The surface this nanobody covers, on a KEOPS complex subunit from Methanothrix, combines a stretch of beta sheet with the side of a neighboring helix. It offers exposed backbone, hydrophobic side chains and several charged groups.

The target sequence is: MIYVKLIFSGSDVQEISKALEPDNLPSMNVSVQDDELIIELRAERIGTVLSTVDDLLMNIKVAEEAIGSSEV

The starting nanobody is: QVQLQESGGGLVQAGGSLRLSCTTSGFTLTNYGLSWFRQAPGEEREFVGAIVGKRGRTDYADSVEGRFTISRDNAKNTFYLQMNSLKTEDTAVYYCARDRFKGVVLTLPALYDVWGQGTQVTVSS

Predicted starting complex, target first:
């Protein structure tokens, strides 16, 4: 079992977290603390971890761009 | 071109302190997550800690929390690992790394796209 913790910092993490919520997997724990988006996930194989993280980073980027149309 | 270079490694007695530097070029530090990893012989690279975001949030592996501190100096394009209360278990080659995206991966080396060459830290008893 491989355990991964991602920390993403930014002013929009609350809104990014809400935008990700429909896509969150059962094996993931997503939380927000002090302008940090914290994502914890577990997987059995490194290939699964890498593809899941790639998808998460893409979704975060999409969420940032959708929110950033209202940010300076 | 993007480069990272570690310095400050060496031999130190257990209980002692050492400060590592990672000098960077070719990018803006605050736009990336920056991490320290370490690797003992025959082992995989182990996450030590990271500094992320414009506010400089830090996070550390449990094994070093309370003893190690990461900081950065944006004007010098450098970030640091201050290591206190060193133990023989801290002996390793220490690497600095830059993440591929603005998000920070706490423990997964595959999400870091630029690495330094490493600096040896040896803690003697």
């Amino acid at each position: 079992m491989i355990y991964v913790k991602l920390i993403f910092s930014g002013s929009d993490v609350q809104e990014i977290s809400k935008a990700l919520e429909p896509d969150n997997l059962p094996s993931m724990n997503v939380s927000v603390q002090d302008d940090e988006l914290i994502i914890e996930l577990r997987a059995e194989r490194i290939g699964t971890v890498l593809s899941t993280v790639d998808d998460l980073l893409m979704n975060i980027k999409v969420a940032e761009e959708a929110i950033g149309s209202s940010e300076v | 071109q993007v480069q990272l270079q570690e310095s400050g490694g060496g031999l130190v007695q257990a209980g002692g302190s050492l400060r590592l530097s990672c000098t960077t070029s070719g990018f803006t530090l605050t736009n990336y997550g920056l991490s320290w990893f370490r690797q003992a012989p025959g082992e995989e690279r182990e996450f030590v800690g990271a500094i992320v975001g414009k506010r400089g949030r830090t996070d550390y592996a449990d094994s070093v929390e309370g003893r190690f501190t990461i900081s950065r100096d944006n004007a010098k394009n450098t970030f640091y690992l201050q290591m206190n209360s060193l133990k023989t278990e801290d002996t390793a080659v220490y690497y600095c790394a830059r993440d591929r995206f603005k998000g920070v991966v706490l423990t997964l080396p595959a999400l870091y796209d630029v690495w330094g060459q490493g600096t040896q830290v040896t803690v003697s008893s």

Residues are numbered sequentially along each chain, not by an antibody scheme. Every structure and binding effect described here is computed rather than measured. Each trial makes one swap in the working design, the best nanobody so far.

In what direction, if any, is V105M predicted to move binding? It stays about level. Methionine replaces a short, branched side chain in CDR3 with a longer, flexible one. Neither version can be placed reliably on the target, so there are no contacts to interpret, and the swap is dropped.

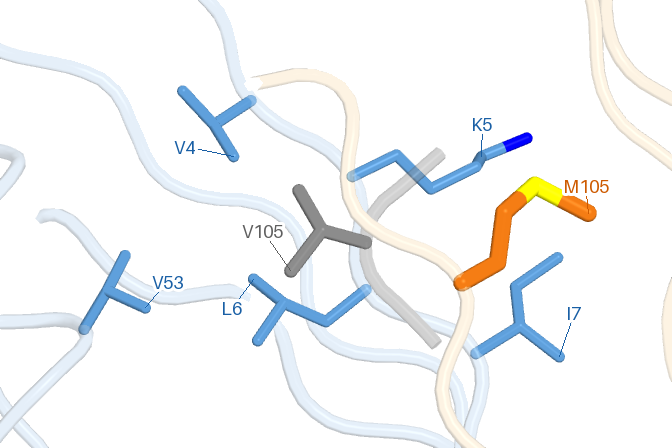
Binder swap V105M, with the old side chain gray, the new one orange, and target V4, K5, L6, I7 and V53 blue. Dashes in these pictures mark polar contacts in a single prediction; some don't hold up in repeat predictions, and the text doesn't count them.

Is the L106V variant expected to bind better than, worse than, or the same as the working design? About the same. Shortening this hydrophobic CDR3 side chain by one carbon leaves the binding arrangement uncertain, and L106 stays.

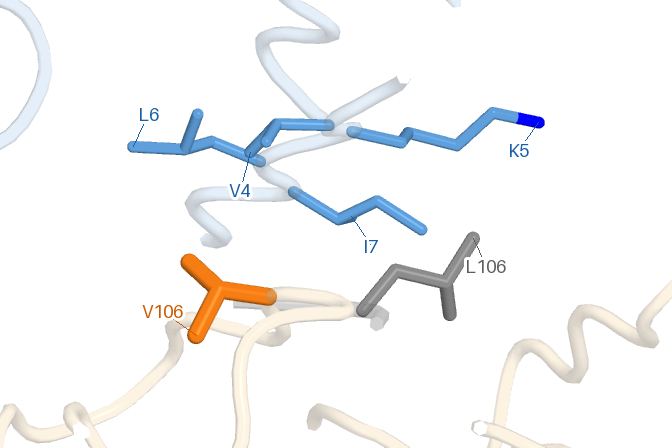
Binder swap L106V with target V4, K5, L6 and I7.

Does the V105I variant retain less predicted affinity than the working design? No, it retains roughly as much. Isoleucine keeps valine's branching and adds a carbon, but the nanobody still has no dependable placement, and the starting sequence stands.

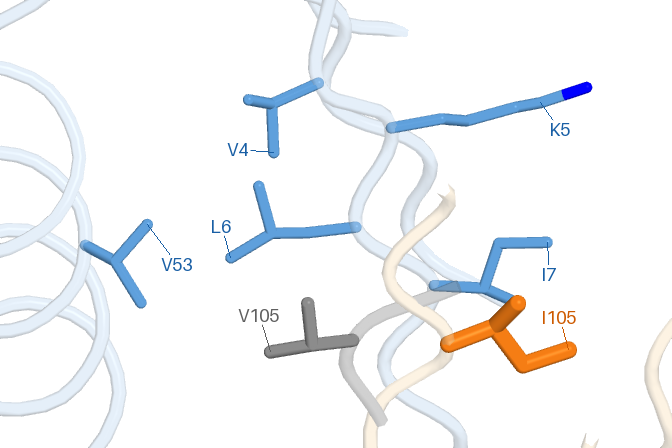
Binder swap V105I with target V4, K5, L6, I7 and V53.

Does L111Y strengthen the nanobody's modelled hold on the target? Yes, greatly. A defined complex now emerges, with Y111 of CDR3 lying against L50, V53, D54 and L57 on the target helix. It also hydrogen-bonds to target D54 and the backbone of L50. Tyrosine probably suits this spot because its ring covers hydrophobic surface while its hydroxyl reaches polar partners, which leucine's side chain cannot do. The swap joins the working design.

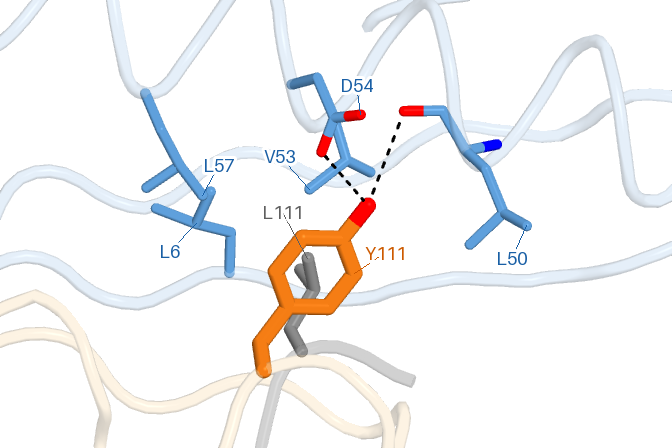
Binder swap L111Y with target L6, L50, V53, D54 and L57.

Which way, if at all, does Y111G move predicted binding? Sharply downward. Without a side chain, position 111 has no lasting contact with the helix, and binder G103 also loses its backbone hydrogen bond to target S9. Binder F101 and L106 pick up contacts with target V53 and V4, respectively, but these apparently cannot replace the tyrosine.

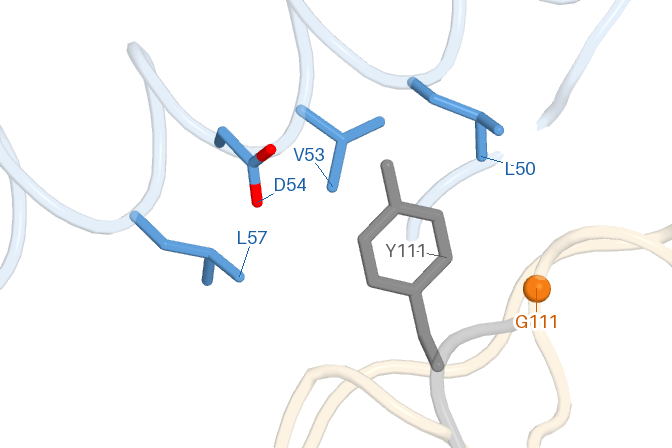
Binder swap Y111G with target L50, V53, D54 and L57.

Is predicted binding better, worse or the same with F101L? Much worse. In the working design, F101 of CDR3 rests on target L57, whereas the leucine variant has no reliable placement. Both side chains are hydrophobic, so the difference may lie in reach or shape.

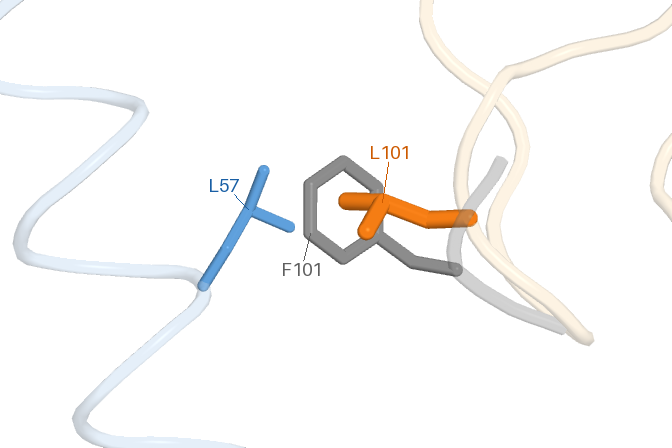
Binder swap F101L with target L57.

Is the L106Y variant expected to retain less affinity than the working design? Yes, far less. Binder L106 touches both L6 on the target strand and V53 on the helix, and with tyrosine the complex becomes uncertain. A bulky ring with a polar tip probably fits poorly between these hydrophobic residues.

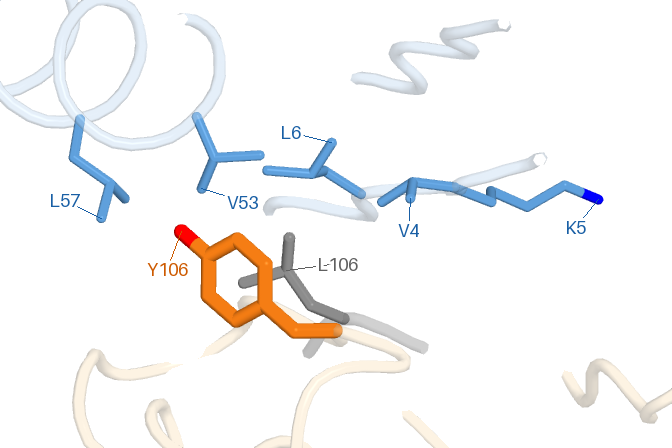
Binder swap L106Y with target V4, K5, L6, V53 and L57.

Does V105W strengthen the computed grip on the target? No, it gets much weaker. Binder V105 forms a backbone hydrogen bond with target I7 and lies against it, as in paired beta strands. With tryptophan, no trustworthy arrangement remains, perhaps because the large ring obstructs that pairing.

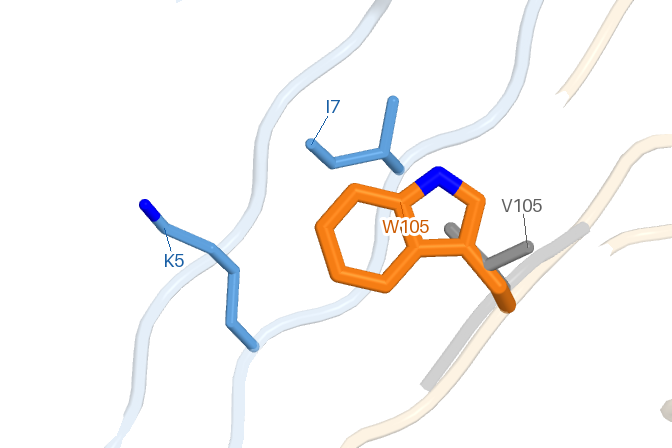
Binder swap V105W with target K5 and I7.

In what direction, if any, does V105L shift modelled binding? Steeply downward. Leucine keeps both the backbone bond and the packing with target I7, so the local contacts do not explain the drop. Elsewhere, binder V52 and G103 lose their contacts with target S9, and binder R57 loses its hydrogen bond to target Q33. The longer side chain may nudge the neighboring loops out of position, and V105 stays.

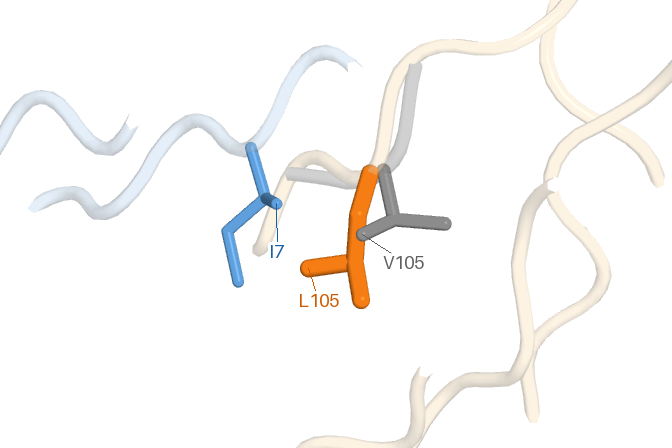
Binder swap V105L with target I7.

Is the Y111R variant a better, worse or equal predicted binder? A far worse one. Arginine still touches target V53 and L57 and forms a salt bridge with D54, but gives up tyrosine's contacts with L50. Binder L108 reaches that leucine instead, while binder V52 parts from target S9 and binder R57 from target I7 and Q33. Matching the charge seems a poor substitute for the ring's fit.

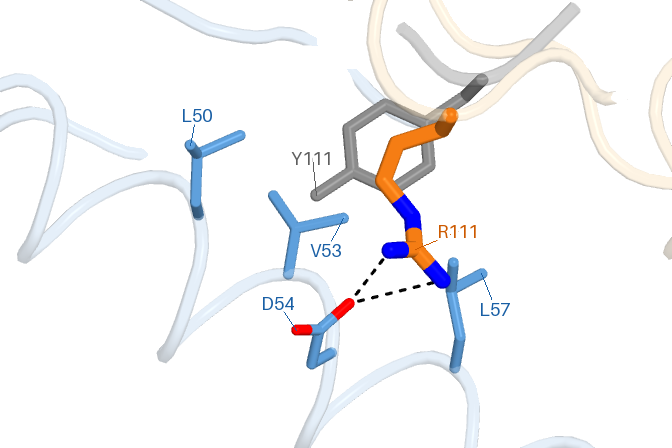
Binder swap Y111R with target L50, V53, D54 and L57.

Does G103T leave the nanobody with less computed affinity? Yes, much less. G103 in CDR3 bonds backbone to backbone with target S9, whereas threonine loses that bond and only grazes target I7 and F8. Binder V105 also stops packing against I7. Threonine branches right beside the backbone, which may hinder the shape the loop needs here.

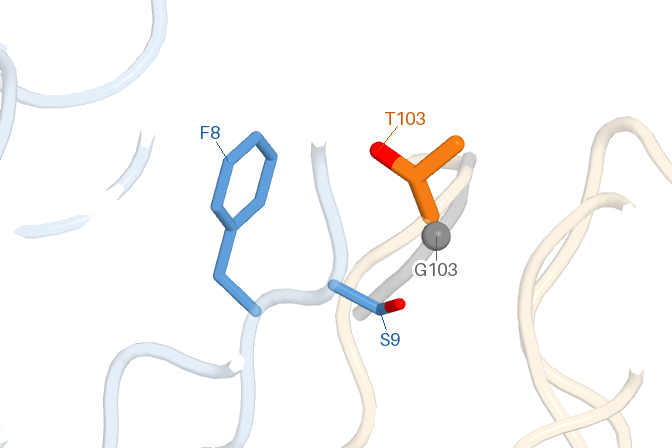
Binder swap G103T with target F8 and S9.

Is Y111M expected to strengthen the hold on the target? No, it weakens it greatly. Tyrosine's packing and hydrogen bonds on the helix give way to a complex too uncertain to read. Methionine has neither ring nor hydroxyl, which suggests that hydrophobicity alone is not enough here. The working design keeps Y111.

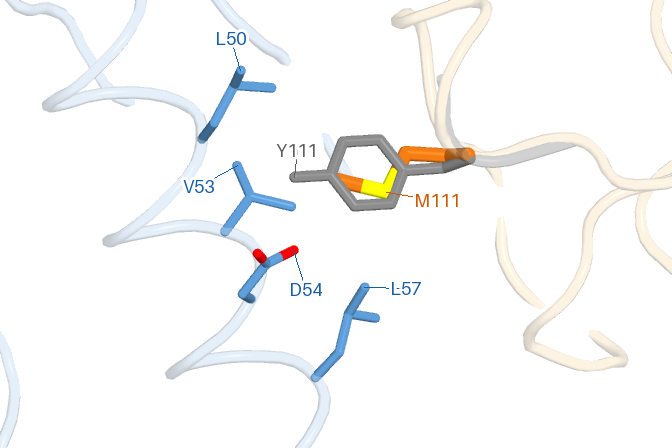
Binder swap Y111M, laid onto the earlier design's pose, with target L50, V53, D54 and L57.

Which way, if any, does G103N move predicted binding? Upward. Asparagine preserves the backbone bond to target S9 and adds packing against target F8, although binder R57 loses contact with target I7. It branches farther from the backbone than threonine does, which may let it add contact without upsetting the pairing. N103 is carried forward alongside Y111.

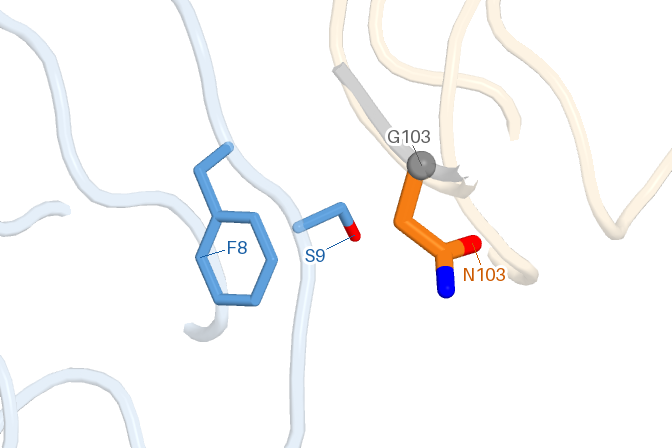
Binder swap G103N with target F8 and S9.

On this working design, does L106V make modelled binding better, worse or the same? Better. Valine keeps leucine's contacts with target L6 and V53. Binder Y111 gains packing against target D54, while binder N103 loses its contact with target F8, and binder V104 those with target L6 and F8. This mixed exchange does not clearly explain the gain, though a smaller side chain may seat the loop more comfortably. The same swap made little difference in the starting nanobody, so its value appears to depend on context. V106 enters the working design.

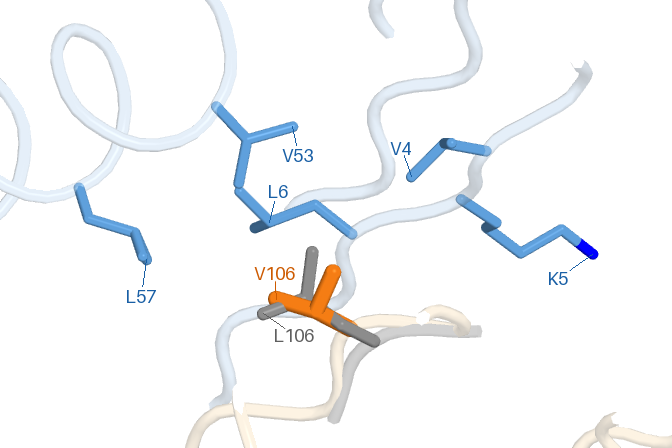
Binder swap L106V with target V4, K5, L6, V53 and L57.

Does the F101M variant retain less predicted affinity than the working design? No, about the same. Methionine rests on target L57 as phenylalanine does, and binder V104 regains contact with target F8. A ring therefore seems unnecessary, and methionine may have the reach that leucine lacks. F101 stays.

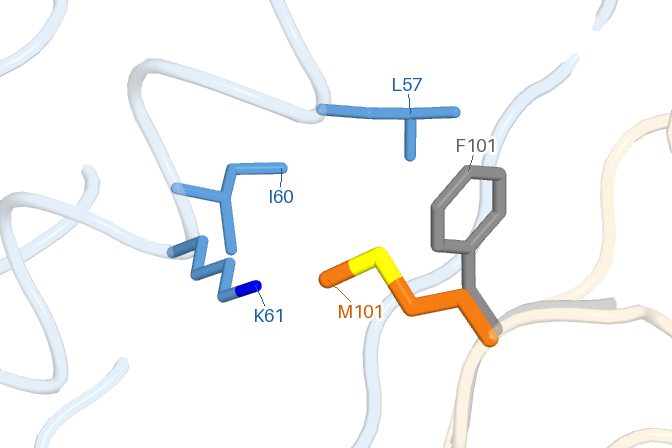
Binder swap F101M with target L57, I60 and K61.

Does N103L strengthen the computed hold on the target? No, it gets weaker. Leucine keeps the backbone bond to target S9 and packs against that residue, as binder V52 now does too, but binder Y111 loses its packing with target D54. Polar asparagine may suit the surroundings of a serine better than a hydrophobic group of similar size, and it is retained.

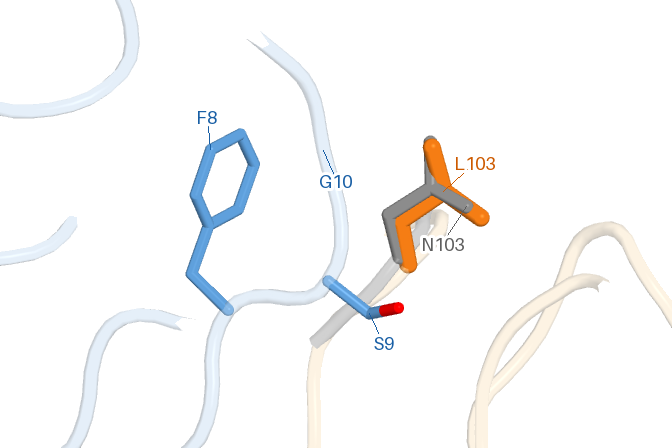
Binder swap N103L with target F8, S9 and G10.

In what direction, if any, is F101W expected to move binding? Neither way to any real extent. Tryptophan keeps the contact with target L57 and extends to target K61. The extra contact brings no evident benefit, so the working design is unchanged.

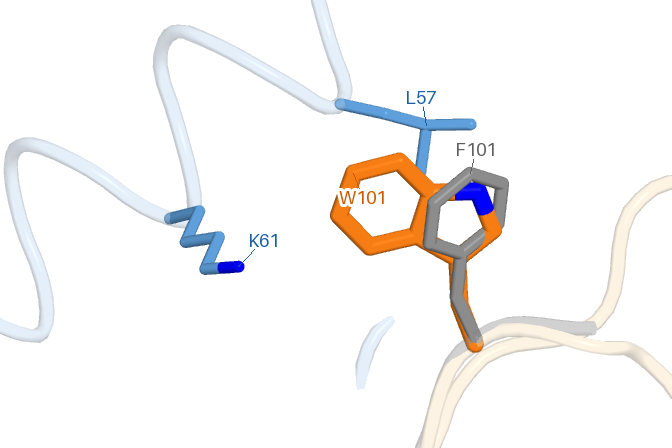
Binder swap F101W with target L57 and K61.

Is the G53D variant predicted to bind better, worse or the same? Far worse. Binder G53, in CDR2, only brushes target S9, whereas aspartate packs against it and forms a hydrogen bond. Binder V52 and V104 gain contacts with target I7 and F8, respectively, but binder R57 loses its hydrogen bond to target Q33. The cost may come from confining a charge or losing glycine's flexibility, since the contacts alone do not explain so large a drop. G53 stays.

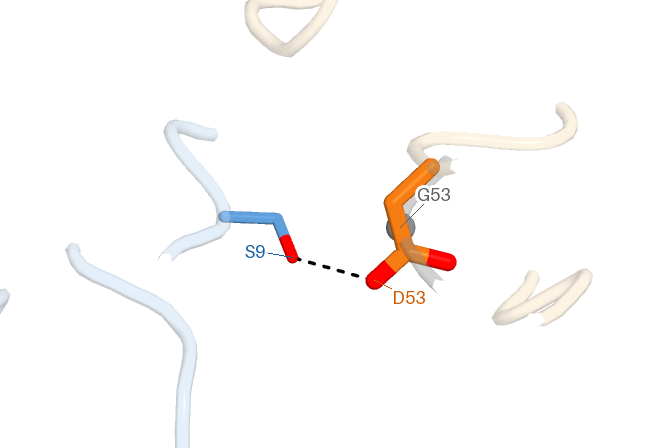
Binder swap G53D with target S9.

Does the F101Y variant retain less modelled affinity than the working design? No, it retains about as much. The ring still lies on target L57, and binder R57 gains packing with target Q33. The added hydroxyl makes no hydrogen bond to the target, and the swap is not kept.

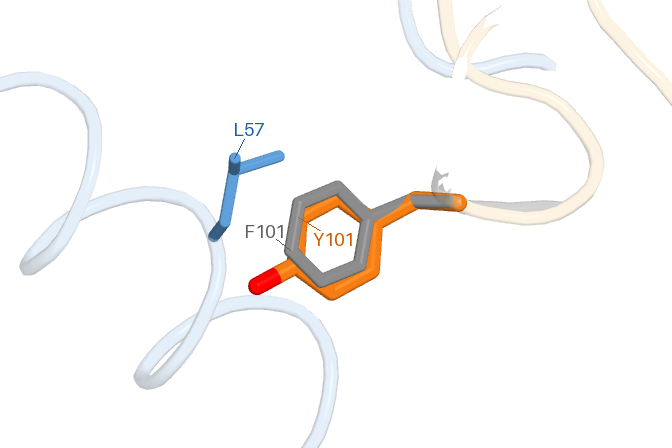
Binder swap F101Y with target L57.

The best design overall carries L111Y, G103N and L106V. It is predicted to bind far better than the starting nanobody, with a confidently modelled interface.

Its sequence is: QVQLQESGGGLVQAGGSLRLSCTTSGFTLTNYGLSWFRQAPGEEREFVGAIVGKRGRTDYADSVEGRFTISRDNAKNTFYLQMNSLKTEDTAVYYCARDRFKNVVVTLPAYYDVWGQGTQVTVSS

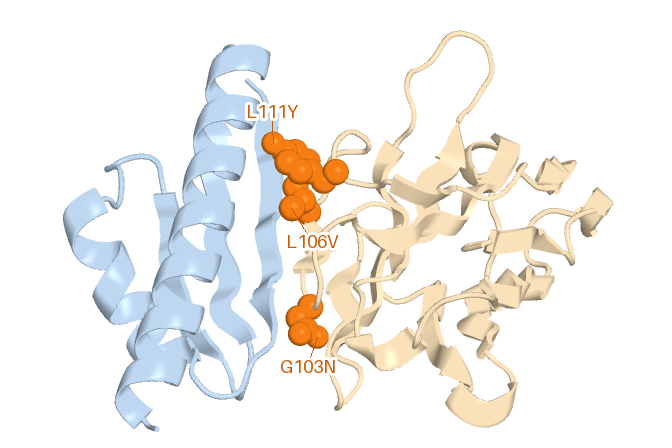
The final complex, with the target pale blue, the binder pale orange, and side chains that differ from the start as orange spheres.

The predictions favor a binder whose CDR3 pairs with the target strand while covering the adjacent helix. Binder N103, V105 and T107 make backbone hydrogen bonds to target S9, I7 and K5, respectively, while binder V104 rests on target L57 and binder L108 on target V4. CDR2 adds salt bridges from R55, R57 and D59 to target D35, E36 and K5, although no trial tests these directly.

On the binder, the favored choice at 111 is tyrosine, which combines packing with hydrogen bonding on the helix. Compact valines do best at 105 and 106, and asparagine at 103. Position 101 is more tolerant, accepting phenylalanine, methionine, tryptophan or tyrosine against target L57. The predictions disfavor leucine at 101, threonine or leucine at 103, leucine or tryptophan at 105, tyrosine at 106, aspartate in place of G53, and every tested alternative to Y111.